# Reading an antibody interface with YcgZ

## The starting interface

The starting design is an antibody Fv set against helices and a loop of YcgZ, a two-component-system connector protein from Pantoea.

Target sequence: MDKVSAEEQARIRQSTEFELLGEMVKDILCSDKILNRKALCIALLSRLDKCTDASEKMHYENLFNLLLGRAEAA

Starting design: VH: EVQLVQSGAEVKKPGASVKVSCKASGYTFTSAIMHWVRQAPGQGLEWIGGIITDINVPFYRRKFQGRVTMTADTSTSTVYMELSSLRSEDTAVYYCARELVFEPPALRYWGQGTLVTVSS VL: DVQVTQSPSSLSASVGDRVTITCRSSQSVLDYNGRYNLSWYLHKPGKAPQLLIYEASTRASGVPDRFSGSGSGTDFTLTISSLQPEDFATYYCQQYWVTTYTFGQGTKVEIK

This is the structural model for those sequences.
């Protein structure tokens, strides 16, 4: 029971996360800015600054890590 | 070995600006967030802000917004923090610190600190 | 902003004592994986801070096992099981909330 609930919650979180990423990309494409990792990071930081919802902040944190997708040198 | 070396102590008058540097050696400059933390005499540690070094994108504590500028120069593996409109309460030791990306947020590597004194 | 409050502000102890420092956050901050982004640092005058514990309970490399961290929700604890002479210092908890890093006010551990 808890396993099924956890899987469904993960699917909902991923779907919301992609929607937020899509909105950020759309905003950049509708502006004079070039779509690149820097533009996405600036947009993400702006959204984080305005965000008050904890679950939404978690999505932005995950997107933040994705955009910083460089591994630490071993 | 990871090492963060900061510029030397500064003495400034009120209203001036100070620019402190932090040079990383080894393989520390890629995929990192460099932070600045200060400690005024008799006070605790205070976070000022950070910078995503490979894309040169800073973020600041709201208290310092408008007075602080952080930049990164990847060609020299150096970050800079400039604090303007200095007041006596800005007297502090300023530390740079490195956060590893893709790990829990923790300030694992620290510079030696830079004393900035603001006096009339 | 997340507020982080340490207790006590200072304490006096003898070598060999068990020391407990608490850290309370104004709200729970769980990361994406359900982990608490809370760290503990040791700071001595004239030296840079030193990371002791991250992720609430994981000791950093090279940190003696007399240091342990625990807690959940909003309440976190650093325990030093048997205080050593080199442990007299100021201890800070630090909480991460996305792009905001908040230090507690510090706990000074002094020799009795």
């Amino acid at each position: 029971m808890d396993k099924v609930s956890a899987e469904e919650q993960a699917r909902i979180r991923q779907s919301t996360e992609f929607e937020l990423l899509g909105e950020m990309v759309k905003d950049i494409l509708c502006s004079d800015k070039i779509l690149n990792r820097k533009a996405l990071c600036i947009a993400l930081l702006s959204r984080l600054d305005k965000c008050t919802d904890a679950s939404e902040k978690m999505h932005y944190e995950n997107l933040f890590n994705l955009l910083l997708g460089r591994a630490e040198a071993a | 070995e990871v090492q963060l070396v900061q510029s030397g102590a500064e003495v400034k008058k009120p209203g001036a600006s100070v620019k402190v540097s932090c040079k990383a050696s080894g393989y520390t400059f890629t995929s990192a967030i460099m932070h600045w933390v200060r400690q005024a005499p008799g006070q605790g540690l205070e976070w000022i802000g950070g910078i995503i070094t490979d894309i040169n994108v800073p973020f600041y504590r709201r208290k310092f917004q408008g007075r602080v500028t952080m930049t990164a120069d990847t060609s020299t593996s150096t970050v800079y923090m400039e604090l303007s409109s200095l007041r006596s309460e800005d007297t502090a030791v300023y530390y740079c610190a490195r956060e590893l990306v893709f790990e829990p947020p923790a300030l694992r590597y620290w510079g030696q600190g830079t004393l900035v004194t603001v006096s009339s | 902003d997340v507020q982080v409050t340490q207790s006590p502000s200072s304490l006096s102890a003898s070598v060999g004592d068990r020391v407990t420092i608490t850290c309370r956050s104004s709200q729970s901050v769980l990361d994406y994986n359900g982990r608490y982004n809370l760290s503990w640092y040791l700071h001595k005058p004239g030296k840079a801070p030193q990371l002791l514990i991250y992720e609430a309970s994981t000791r950093a490399s090279g940190v003696p096992d007399r240091f342990s961290g625990s807690g959940s929700g909003t309440d976190f604890t650093l325990t030093i099981s048997s205080l050593q002479p080199e442990d007299f210092a100021t201890y800070y908890c630090q909480q991460y909330w996305v792009t905001t890093y908040t230090f507690g006010q510090g706990t000074k551990v002094e020799i009795k």

HC and LC mark the binder's heavy and light chains, each numbered sequentially rather than by an antibody scheme. All structures and outcomes here come from comparing computed models, and none is measured.

HC I33 and I52 rest on target L68, with HC I52 also reaching target F64. HC I55 and V57 cover target K38, C41 and I42. Salt bridges join HC D54 to target R37 and HC R62 to target D49. HC F102 lies against target G69, and LC Y32 against target N62.

Each candidate adds an edit to the template, meaning the best design so far.

## CDR-L1 and CDR-H3

Would LC Y32T make this binder worse or better at binding the target?

Prediction: Neither, so the template stays. In CDR-L1, tyrosine rests on target N62. The smaller threonine keeps that contact, adds a hydrogen bond to it and meets target M58, gains that may only make up for the lost ring.

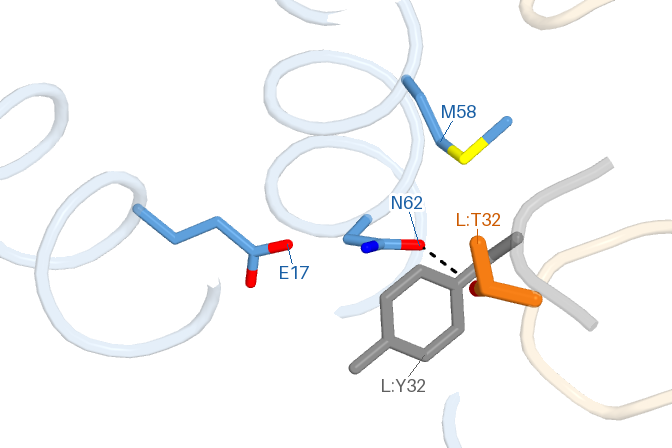
LC Y32T is shown near target E17, M58 and N62, with the old side chain gray, the new one orange and target residues blue. In every panel, a dashed line is a polar contact in that particular model; the text goes by what most predictions agree on, which may be fewer bonds.

Would HC E103Q disrupt binding to the target?

Prediction: No, it enhances binding, and the edit joins the template. This CDR-H3 glutamate has no lasting contact, and glutamine only grazes target R70, so contacts explain little. Removing a negative charge may suit a target loop that also carries E72.

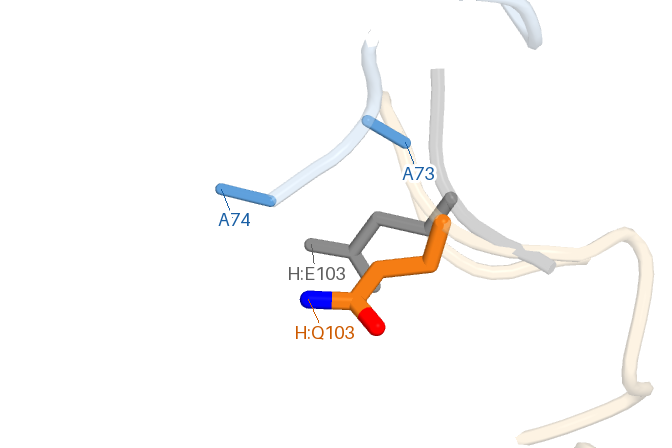
HC E103Q is shown near target A73 and A74, with the old binder laid onto the new pose.

## CDR-L3 and the heavy-chain loops

Does LC V98R do anything to binding at all?

Prediction: Yes, it weakens it greatly, and the edit is dropped. In CDR-L3, valine fits against target helix residues L48, E61 and F64. With arginine, the model cannot place the binder reliably. The long, charged side chain probably does not fit, despite the acidic neighbor.

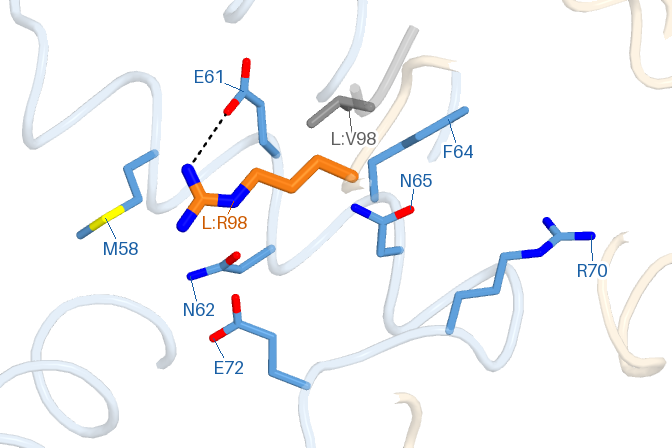
LC V98R is shown with target residues including M58, E61 and F64.

Is it correct to say that HC P105K outperforms the template in binding?

Prediction: No, it is on par, and proline stays. Both side chains lie against target R70 from CDR-H3. Lysine adds a salt bridge to target E61, and LC Y32 picks up target M58. Losing proline's rigidity may offset these gains.

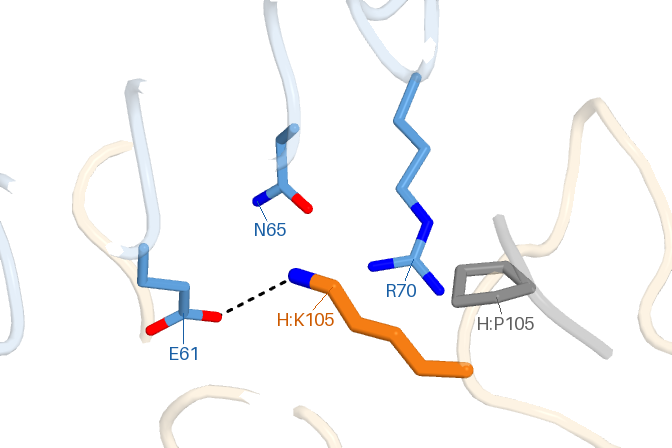
HC P105K is shown with target E61, N65 and R70.

Hypothetically, would LC T99Y make binding worse or better?

Prediction: Neither, leaving the template unchanged. Threonine in CDR-L3 touches target F64, while tyrosine also spreads onto target L45 and L48. This hydrophobic patch appears to have room for a ring, but wider coverage alone brings no benefit.

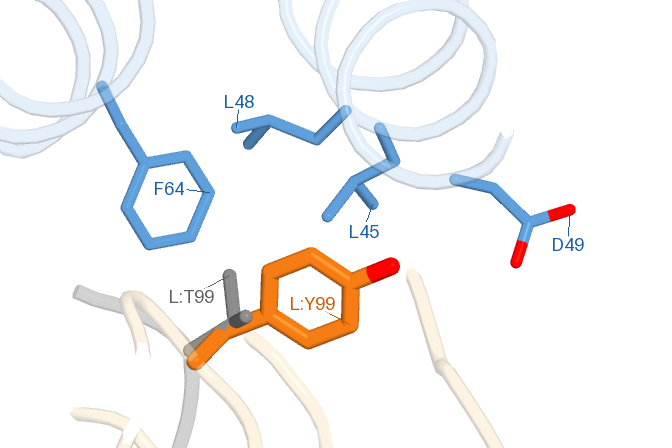
LC T99Y is shown with target L45, L48, D49 and F64.

Would HC D54L disrupt binding?

Prediction: Yes, severely, so aspartate stays. In CDR-H2 it forms a salt bridge with target R37, whereas the leucine candidate has no dependable docked position. Leucine is similar in shape but uncharged, which suggests that the charge pair is an anchor.

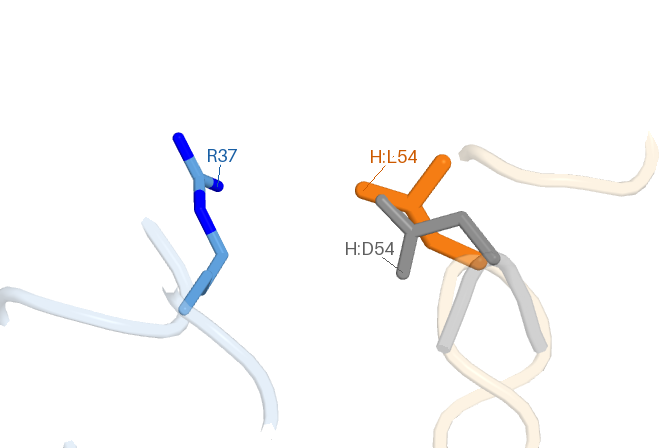
HC D54L is shown beside target R37.

Does HC F102K have any effect on binding?

Prediction: Yes, it strengthens it, and the edit is carried forward. In the template, this CDR-H3 phenylalanine only skims target G69, A73 and A74. Lysine settles against target E72. A flexible, positive side chain plausibly suits that acidic loop residue, although no salt bridge is modelled.

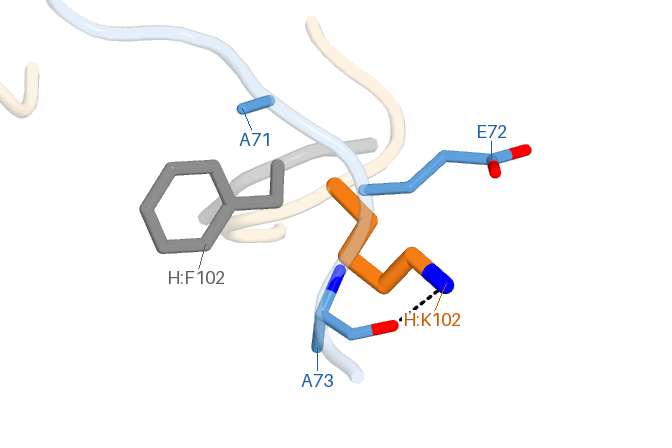
HC F102K is shown near target A71, E72 and A73, with the old binder laid onto the new pose.

## The light chain around target E61

Is it correct that LC V98I binds better than the template?

Prediction: No, the two are level, and valine stays. Valine contacts target L48, K57 and E61, and isoleucine keeps the first two. The site seems to tolerate a little extra hydrocarbon, though it does not tolerate arginine.

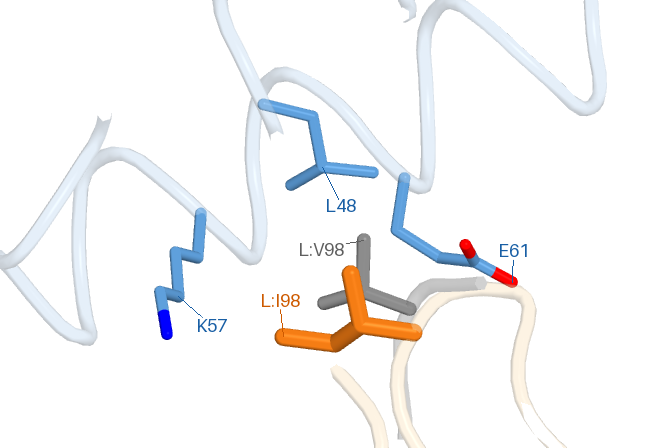
LC V98I is shown with target L48, K57 and E61.

Would LC D31G leave the binder worse or better at binding?

Prediction: Neither, so the edit is set aside. This CDR-L1 aspartate has no stable partner on the target. Glycine brushes target M58 and E61, and LC T99 gains contact with target L45. The acidic side chain appears to contribute little.

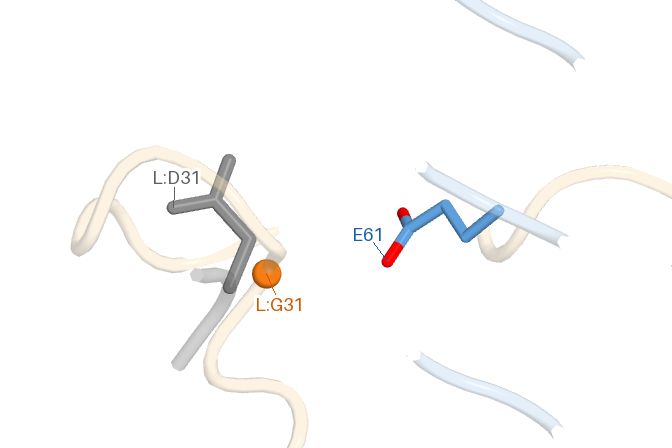
LC D31G is shown near target E61.

Would LC V98T disrupt binding to the target?

Prediction: No, binding looks undisturbed, and the template stands. Threonine makes only glancing contact with target K57 and E61 and loses valine's contact with target L48. Valine, isoleucine and threonine all branch close to the backbone, so compact shape may matter more here than close packing.

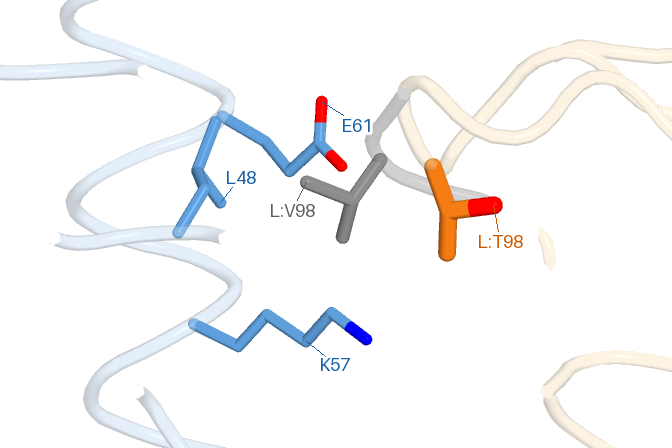
LC V98T is shown with target L48, K57 and E61.

## CDR-H2 and CDR-H3

Does HC F59R do anything to binding?

Prediction: Not really, it is neutral and is not kept. This CDR-H2 phenylalanine leans on target L45. Arginine does too and adds a salt bridge to target D49, while HC I52 loses contact with target C41. The cost of stripping water from the charges may cancel their attraction.

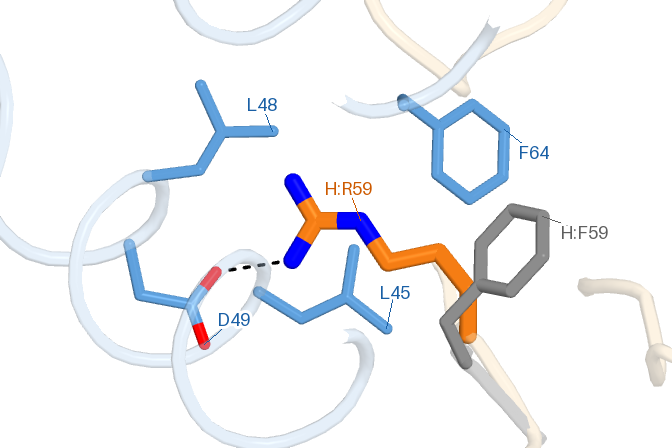
HC F59R is shown with target L45, L48, D49 and F64.

Is it fair to say that HC P104K outperforms the template in binding?

Prediction: No, it underperforms, so proline stays. Neither residue holds a contact with the target. Elsewhere, HC Q103 gains a hydrogen bond to the backbone of target G69, LC Y32 meets target A71 and LC N33 meets target E72, while HC I52 loses target C41. These shifts do not readily explain the decline, but proline may help hold CDR-H3 in shape.

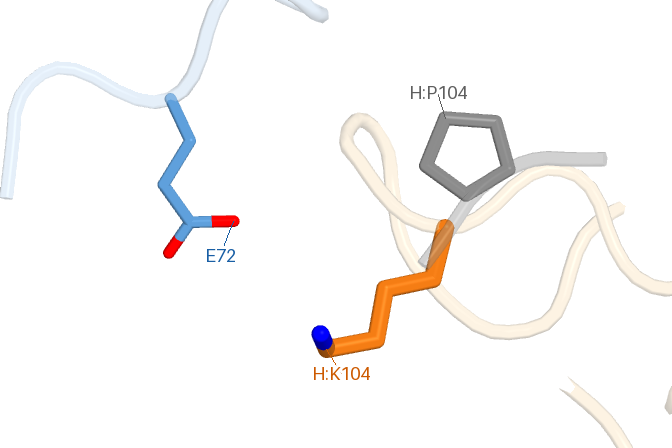
HC P104K is shown near target E72, with the old binder laid onto the new pose.

## The target's hydrophobic helical face

Hypothetically, would LC T99M make binding worse or better?

Prediction: Better, and this candidate becomes the template. Methionine keeps threonine's contact with target F64 and extends to target L68. LC Y96 gains a hydrogen bond to target R70, and LC V98 a backbone hydrogen bond with target E61, although HC I52 loses target C41 and F64. Since tyrosine is neutral here on an earlier template, flexible reach toward target L68 seems more useful than bulk.

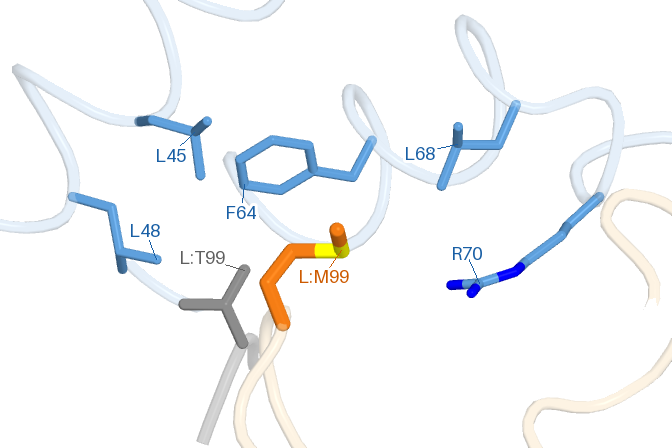
LC T99M is shown with target L45, L48, F64, L68 and R70.

Would HC V57G disrupt binding?

Prediction: Yes, binding weakens, and valine stays. From CDR-H2, valine covers target K38 and I42, and glycine holds neither. New contacts from LC R35 to target E72 and LC M99 to target L48 apparently cannot replace that nonpolar packing.

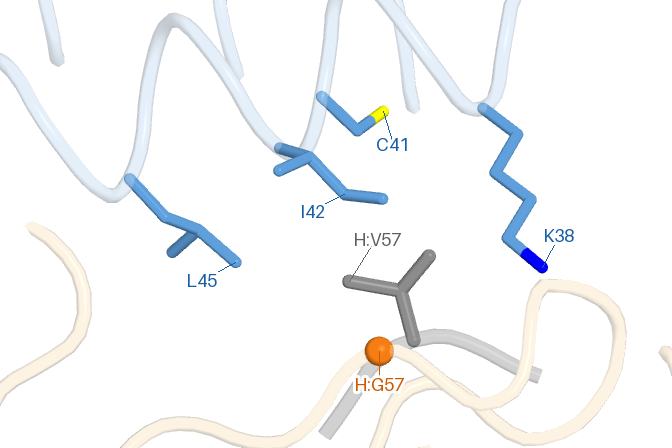
HC V57G is shown with target K38, C41, I42 and L45.

With LC M99 now in place, does HC F59R change binding at all?

Prediction: Not really, it is again neutral, and phenylalanine stays. Arginine retains the contact with target L45 and pairs with target D49. HC I52 regains target F64, and HC V101 gains a backbone hydrogen bond with target R70. However, LC Y96 loses target E61, LC W97 loses target M58, and LC D31 comes close to the like-charged target E61. The gains and losses may balance.

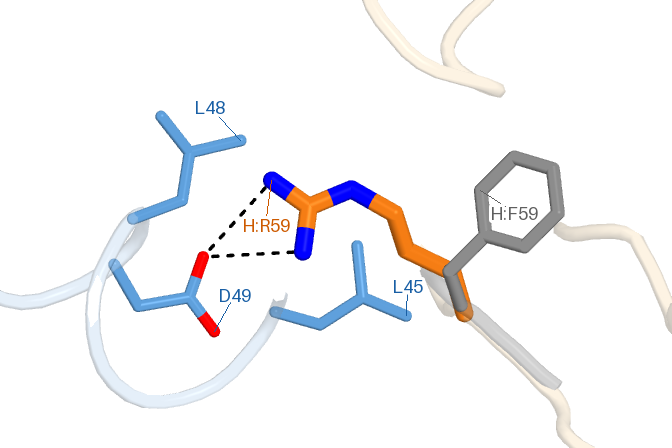
HC F59R is shown with target L45, L48 and D49.

## The whole interface

The best design carries HC E103Q, HC F102K and LC T99M. It is predicted to bind far better than the starting design, with moderate confidence in the modelled interface.

Final design: VH: EVQLVQSGAEVKKPGASVKVSCKASGYTFTSAIMHWVRQAPGQGLEWIGGIITDINVPFYRRKFQGRVTMTADTSTSTVYMELSSLRSEDTAVYYCARELVKQPPALRYWGQGTLVTVSS VL: DVQVTQSPSSLSASVGDRVTITCRSSQSVLDYNGRYNLSWYLHKPGKAPQLLIYEASTRASGVPDRFSGSGSGTDFTLTISSLQPEDFATYYCQQYWVMTYTFGQGTKVEIK

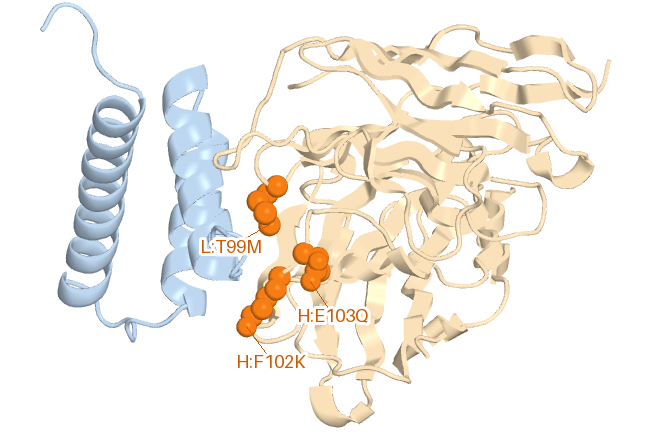
The final complex is shown with the target pale blue, the binder pale orange and the side chains that differ from the start as orange spheres.

## What YcgZ wants from a binder

On the helices, the predictions favor an acidic HC 54 facing target R37, beside a broad nonpolar surface. HC I55, V57 and F59 cover target K38, C41, I42 and L45, while HC I33, I52 and V101 gather on target L68. In CDR-L3, they favor a compact, branched LC 98 and a flexible, hydrophobic LC 99 that reaches target F64 and L68. The aromatic LC Y96 and W97 rest on target E61.

At the target's loop, HC E99 pairs with target R70 in the final model. Nearby, the predictions favor lysine at HC 102, neutral glutamine at HC 103 and proline at HC 104.

They argue against making HC 54 nonpolar, removing the side chain at HC 57, placing arginine at LC 98 or exchanging HC P104 for lysine. Extra salt bridges from HC 59 or HC 105 bring no predicted gain.